# A minibinder against a tyrosinase C-terminal domain-containing protein

The target was a tyrosinase C-terminal domain-containing protein from Agaricineae.

Target sequence: MDQHSQSHGVWDWTARIHASQTELKCSYNVIIFTGSPPEDPKEWLICPQFVGKLAVHVPAGRGYGRRMRSDNDIVEGFVHLSQAIAQRSGLASLEPEQVVPYLKQSLTWRVQELDDTPVELQSLEVVVFATPLAVPPGGQFPVPGESQRYDDITRGKKGGSRNE

Starting design: MAELKQDGLIIKIKGYDKDNEKLRYYTYEFEVQDKDDPDNTLLLTDQILKDATPEQILLNIFLTAKYYFYGPDFSFKKYKLIQ

A model of the two together, with the target as the first chain:
Amino acid sequence: MDQHSQSHGVWDWTARIHASQTELKCSYNVIIFTGSPPEDPKEWLICPQFVGKLAVHVPAGRGYGRRMRSDNDIVEGFVHLSQAIAQRSGLASLEPEQVVPYLKQSLTWRVQELDDTPVELQSLEVVVFATPLAVPPGGQFPVPGESQRYDDITRGKKGGSRNE
Amino acid sequence: MAELKQDGLIIKIKGYDKDNEKLRYYTYEFEVQDKDDPDNTLLLTDQILKDATPEQILLNIFLTAKYYFYGPDFSFKKYKLIQ
Repeated sequence: MDQHSQSHGVWDWTARIHASQTELKCSYNVIIFTGSPPEDPKEWLICPQFVGKLAVHVPAGRGYGRRMRSDNDIVEGFVHLSQAIAQRSGLASLEPEQVVPYLKQSLTWRVQELDDTPVELQSLEVVVFATPLAVPPGGQFPVPGESQRYDDITRGKKGGSRNE
Repeated sequence: MAELKQDGLIIKIKGYDKDNEKLRYYTYEFEVQDKDDPDNTLLLTDQILKDATPEQILLNIFLTAKYYFYGPDFSFKKYKLIQ
């Protein structure tokens, strides 16, 4: 009997993005995709592969975030992955055993300035977290459990996890 | 305007922006407040894919609020290490 869809609960998948506020000396977007985006950067925010973005402004995060890491200038942001995974992957559930291989293959990212110029961002680090969600009887709001860090999803890729 | 109270947070959804029909997402704006400290308040945005259900929108906003307010490692919260 396969219980993967009902007995395993609900999972949230989120990409955490770290990036330097000032590396590029201008505002930029870090854009997350499932699958390979179009070659033309003008299409990145409107393409079917789009999942989400982190906008980095100078001085980004002052009014829109918990903190700015002023000593190394790192901005932290989060992009929700679960909806895109559920809609695009064909997986029966969002359990880690199914999702991790899917994201290792499909999760990609690009960086562009606000005029759509594609750039390389040396400070970029994308790390994936998964959070189990307990859904109480009667349809009450989910209760998150302990999040799990999945460095292997992005490790080895440019802009991926730097943890060993 | 919707309001969510969960895990010591009060989250007030201020609205969302539908300015460009070609984009894959709407931008939601919301305020997150510590239930026990009203002066500890963040103003946040979240980009949520257009096909999200109301339940998915609330879940995404709640998780964004928790990630920014407490960090993605929720184990800190059961020991109150963030205080």

The 83-residue binder laid its first helix across the target's strands. From that helix, Asn60 and Thr64 hydrogen-bonded to target His80, Tyr67 and Tyr68 rested on target Phe78, and Leu58, Leu59 and Phe62 met target Phe141. Nearby, binder Arg24, Tyr25 and Leu49 gathered around target Phe50.

All structures, and all gains or losses in binding, were computed rather than measured.

## Q6F, L42P, I48A and L49V

Together, these mutations made for a far worse predicted binder. Binder Phe6 settled against target Phe141, but in the fourth strand, Val49 kept Gln83 while losing target Phe50 and Ala84. Neither Pro42 nor Ala48 held the target, and the binder shifted. Proline may have disturbed the strand, though no mutation was isolated.

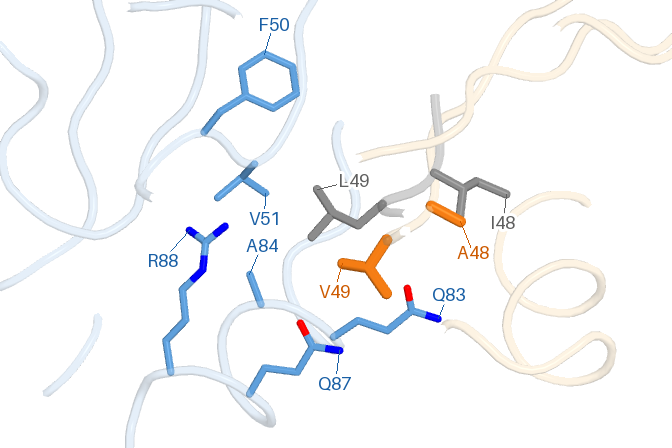
L49V and I48A near target Phe50, Gln83 and Ala84, with old side chains gray, new ones orange and target residues blue. Dashes in these pictures mark polar contacts in a single prediction; some don't hold up in repeat predictions, and the text doesn't count them.

## L49H

One would expect this mutant to bind more weakly than the current lead, still the starting design. Leucine had nestled against target Phe50, Gln83 and Ala84, whereas histidine only grazed Gln83 and Gln87. A polar ring probably suited this partly hydrophobic patch poorly.

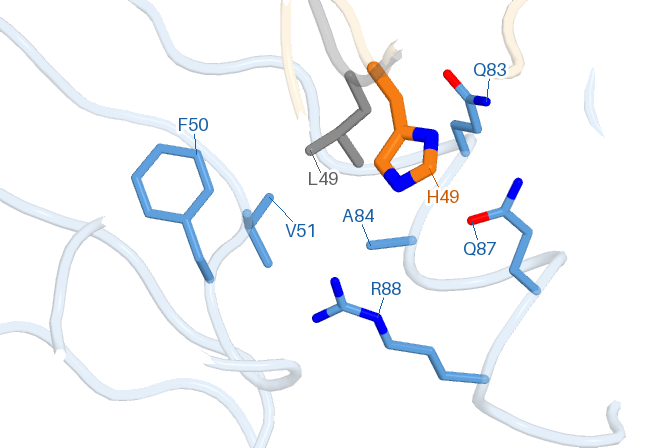
L49H with target Phe50, Gln83, Ala84 and Gln87.

## Q6Y, D51A, Y68I and F69D

Given these mutations, the model expected greatly diminished binding. Helical Tyr68 had leaned on target Phe78 and hydrogen-bonded to the Glu76 backbone; isoleucine, lacking both ring and hydroxyl, met target Arg66 instead. The other positions made little contact before or after. The binder moved, and the cause could not be narrowed to one mutation.

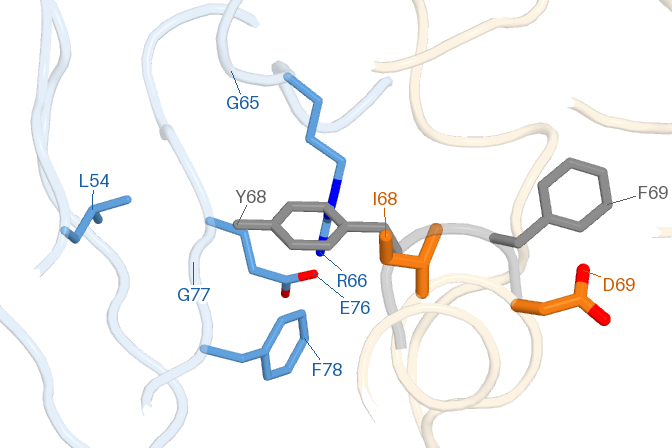
Y68I and F69D with target Arg66, Glu76 and Phe78.

## R24I, L49F, A52S and F62Y

On this prediction, the combination made binding stronger, and it became the current lead. Binder Phe49 gave up target Phe50 but spread over Val51, Gln83, Ala84 and Gln87, while the new hydroxyl of loop residue Ser52 bonded to target Gln83. Ile24 traded arginine's contacts with target Ile46, Cys47 and Phe50 for Pro48, and Tyr62 only brushed the surface phenylalanine had covered. Broader coverage of the target's helix plausibly helped, but the credit belonged to the set.

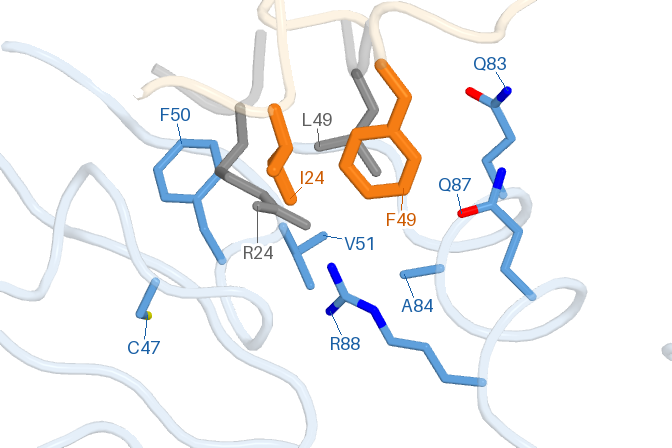
L49F and R24I with target Phe50, Val51, Gln83, Ala84 and Gln87.

## N60G

N60G made for a worse predicted binder than the current lead. Glycine kept the backbone hydrogen bond to target His80 but lost asparagine's packing against it. Its flexibility may also have loosened the binder's helix.

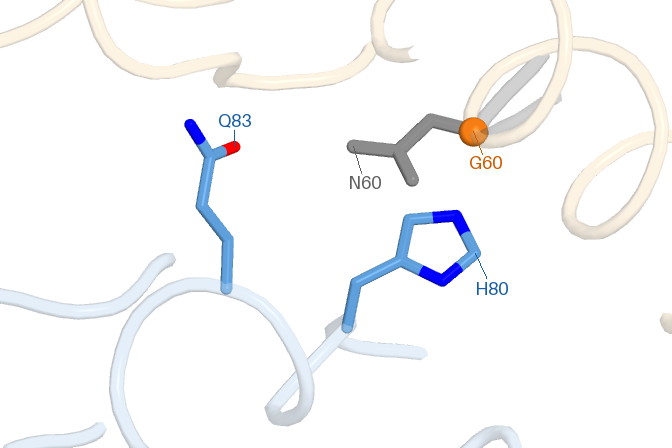
N60G with target His80 and Gln83.

## L42N

One would expect L42N to weaken binding. In the current lead, strand residue Leu42 lay against target Arg66, whereas asparagine found no lasting partner. Leucine's hydrocarbon probably suited the nonpolar stretch of arginine's side chain better.

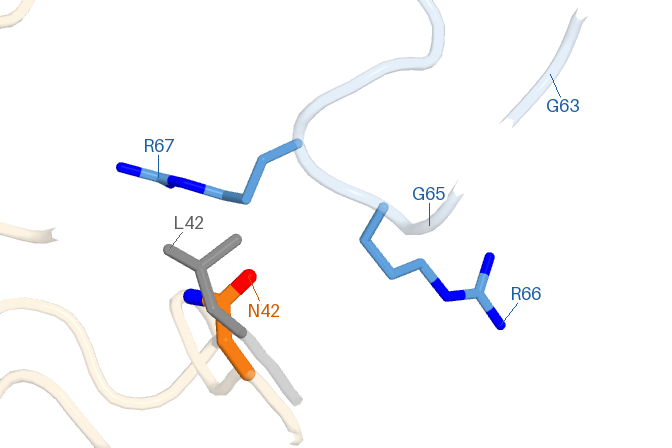
L42N with target Gly65 and Arg66.

## K22H

Given K22H, the model expected essentially unaltered binding, and the current lead stayed. Both side chains merely skimmed target Ile46 from a binder loop, so little seemed to be at stake.

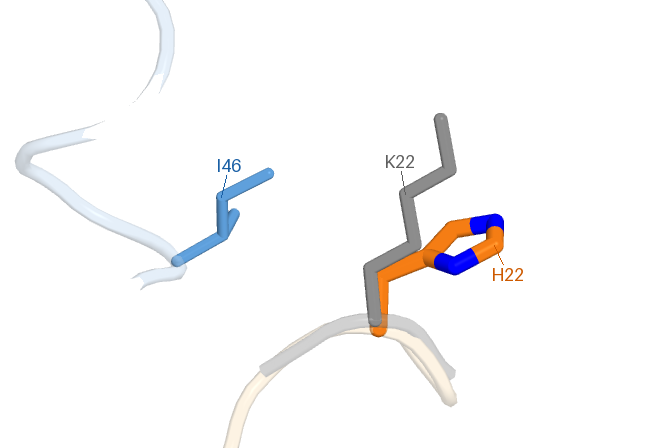
K22H with target Ile46.

## I48E, F49Y, D51S and T64F

These mutations were predicted to make binding much weaker. Binder Ser51 lost aspartate's hydrogen bond to target Gln87, and Phe64 replaced threonine's bond to target His80 with packing on Phe78, Val79 and His80. Tyr49 bonded to target Arg88 but left Val51, and Glu48 stayed marginal. The lost polar contacts may have outweighed the gains.

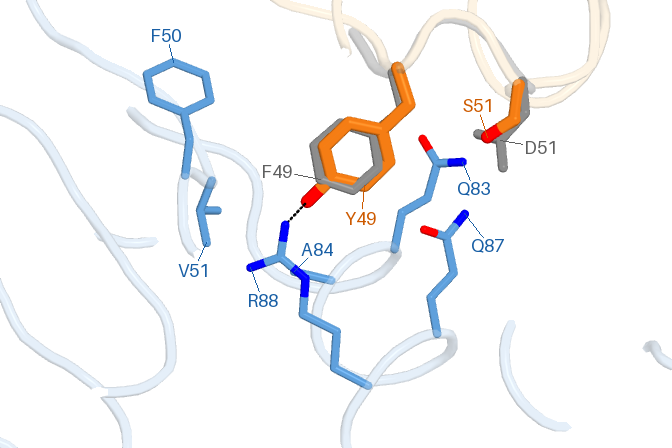
F49Y and D51S with target Val51, Gln83, Gln87 and Arg88.

## L4V

L4V left the predicted binding about unchanged and was not retained. The shorter valine, in the first strand, no longer reached target Phe141, suggesting that leucine's contact was dispensable.

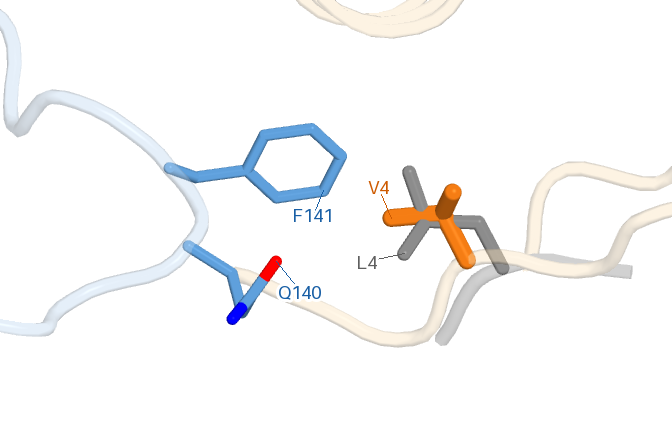
L4V with target Gln140 and Phe141.

## D51F

One would expect this mutant to bind far more weakly than the current lead. Loop residue Asp51 had hydrogen-bonded to target Gln87, which a phenyl ring cannot do in the same way. The mutant could not be placed reliably on the target, so its contacts remained unknown.

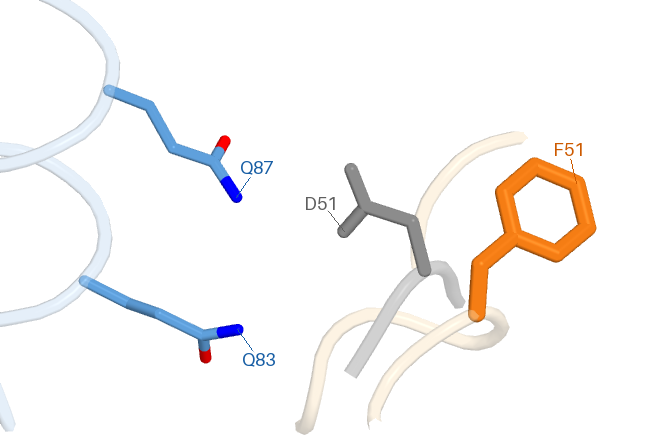
D51F, laid onto the earlier design's pose, with target Gln83 and Gln87.

## I24Q, E29W, L42S and P72D

Given this set, the model expected sharply diminished binding. Binder Pro72 had rested on target Phe78 and Phe129; aspartate instead formed a salt bridge with target Arg69 while approaching the like-charged Glu76. Ser42 lost target Arg66, Gln24 exchanged packing on target Pro48 for a bond to the Cys47 backbone, and Trp29 packed against target Tyr64 where glutamate had hydrogen-bonded. Lost nonpolar contact was a plausible shared cause.

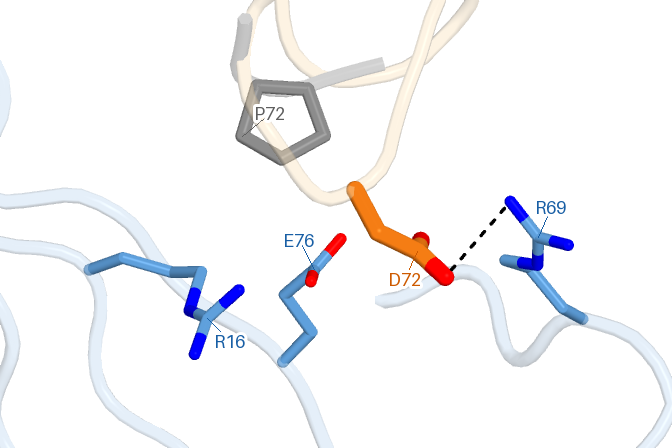
P72D, with the old binder laid onto the new pose, near target Arg16, Arg69 and Glu76.

## Y25E, Q47I, D51E and L58Y

On this prediction, the mutations made binding far weaker. Binder Glu25 and Ile47 lost hydrogen bonds to the backbones of target Leu45 and Lys53, respectively, and Ile47 also left target Phe50. Glu51 kept its charge but lost target Gln87, while Tyr58 stayed on target Phe141. The missing hydrogen bonds may have mattered collectively.

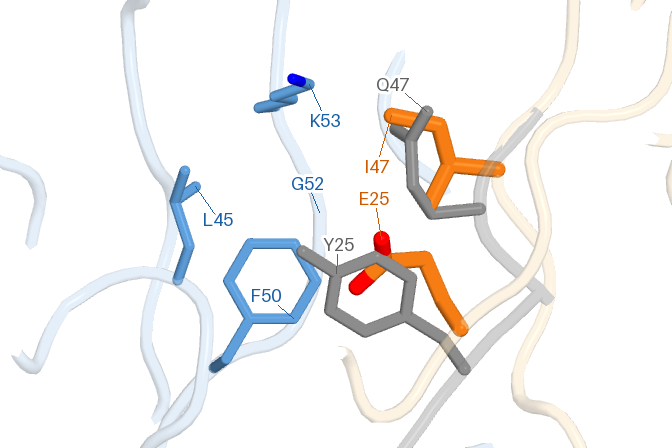
Q47I and Y25E with target Leu45, Phe50 and Lys53.

## L59F

L59F made for an essentially unchanged predicted binder and was set aside. From the helix, leucine had touched target Pro142, and phenylalanine added Leu133 and Phe141. The contacts did not explain why this brought no gain.

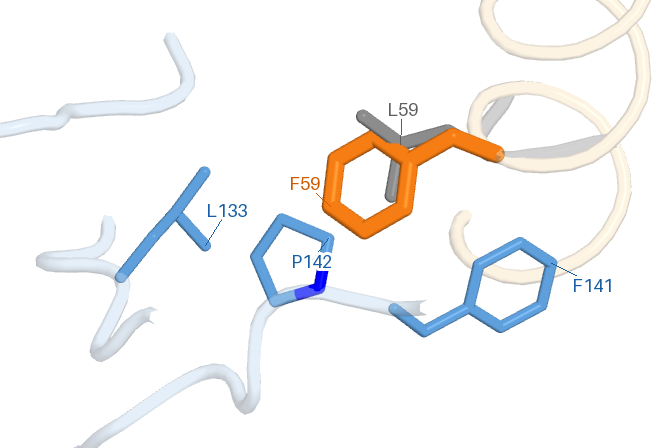
L59F with target Leu133, Phe141 and Pro142.

## Q47N

One would expect Q47N to bind about as tightly as the current lead, which was kept. The shorter strand residue stopped packing against target Lys53 but preserved the bond to its backbone and the contact with target Phe50, which apparently sufficed.

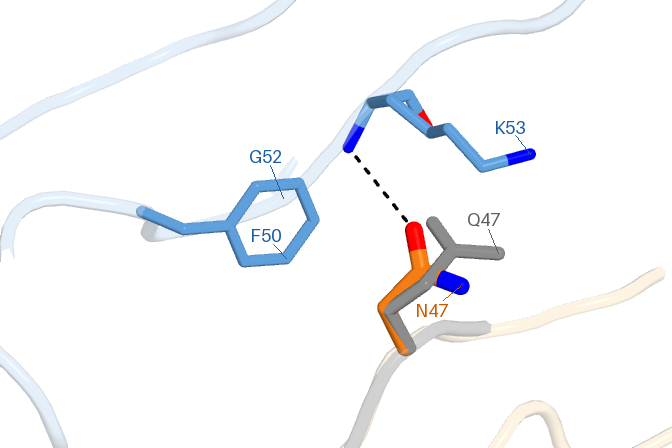
Q47N with target Phe50 and Lys53.

## L43M

Given L43M, the model expected little change in binding, and the current lead stood. Strand residue Leu43 had lain against target Tyr64, while methionine only grazed it and Gly63. That contact seemed to contribute little.

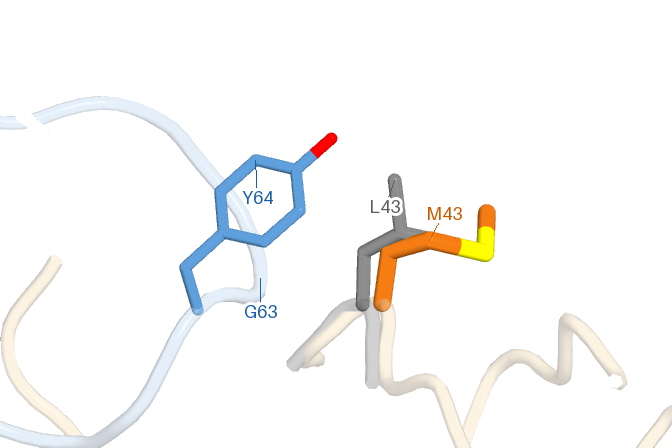
L43M with target Gly63 and Tyr64.

## P72I

P72I was predicted to make binding stronger and was carried forward. In this binder loop, isoleucine retained proline's contacts with target Phe78 and Phe129 and its backbone bond to Ser147, and also reached Thr14. The branched hydrocarbon probably covered this aromatic patch more fully, even though binder Phe74 lost target Thr131 and Pro144.

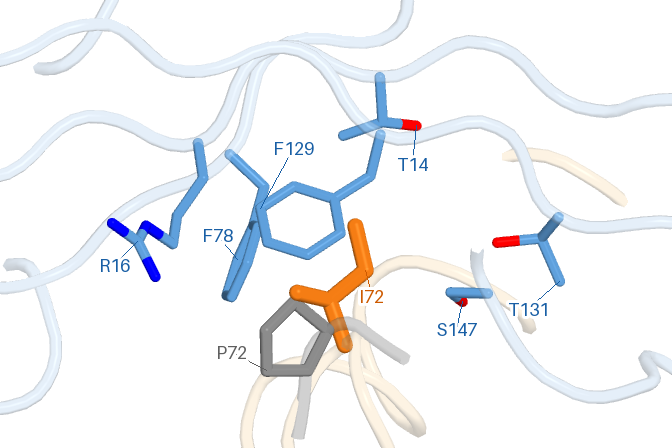
P72I with target Thr14, Phe78, Phe129 and Ser147.

## The final design

The best design carried R24I, L49F, A52S, F62Y and P72I. It was predicted to bind far better than the start, with a confidently modelled interface.

Final sequence: MAELKQDGLIIKIKGYDKDNEKLIYYTYEFEVQDKDDPDNTLLLTDQIFKDSTPEQILLNIYLTAKYYFYGIDFSFKKYKLIQ

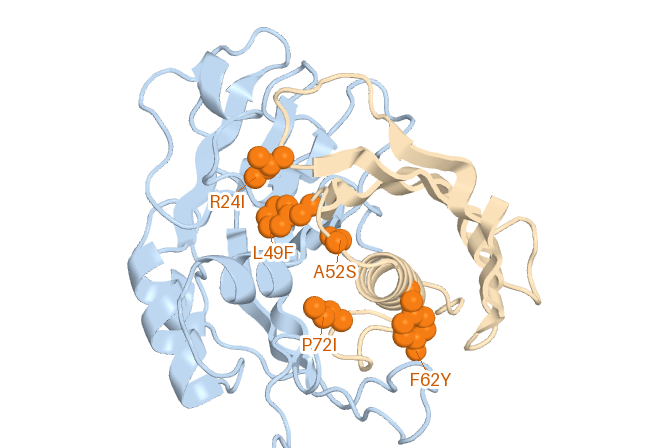
The final complex, with the target pale blue, the binder pale orange and side chains that differ from the start as orange spheres.

## What this target wants

The predictions favored nonpolar side chains at binder position 72, where isoleucine covered target Thr14, Phe78 and Phe129, and at 42, where leucine met target Arg66. Phenylalanine at 49, against the target's helix, was favored as part of a set with Ile24, Ser52 and Tyr62.

They also favored keeping polar partners: binder Asp51 for target Gln87, Asn60 and Thr64 for target His80, and glutamine or asparagine at 47 for the target's Lys53 backbone. Binder Tyr25 on target Phe50 and Tyr68 on target Phe78 were replaced only in combinations, as was Thr64, so their importance was less certain. Binder Tyr67 anchored to target Asp12 and Thr131 but went untested.

Binder positions 4, 22, 43 and 59 tolerated the single changes tried. The predictions argued against histidine at 49, glycine at 60, asparagine at 42 and phenylalanine at 51, and more tentatively against any replacement of Asp51 or a negative charge at 72.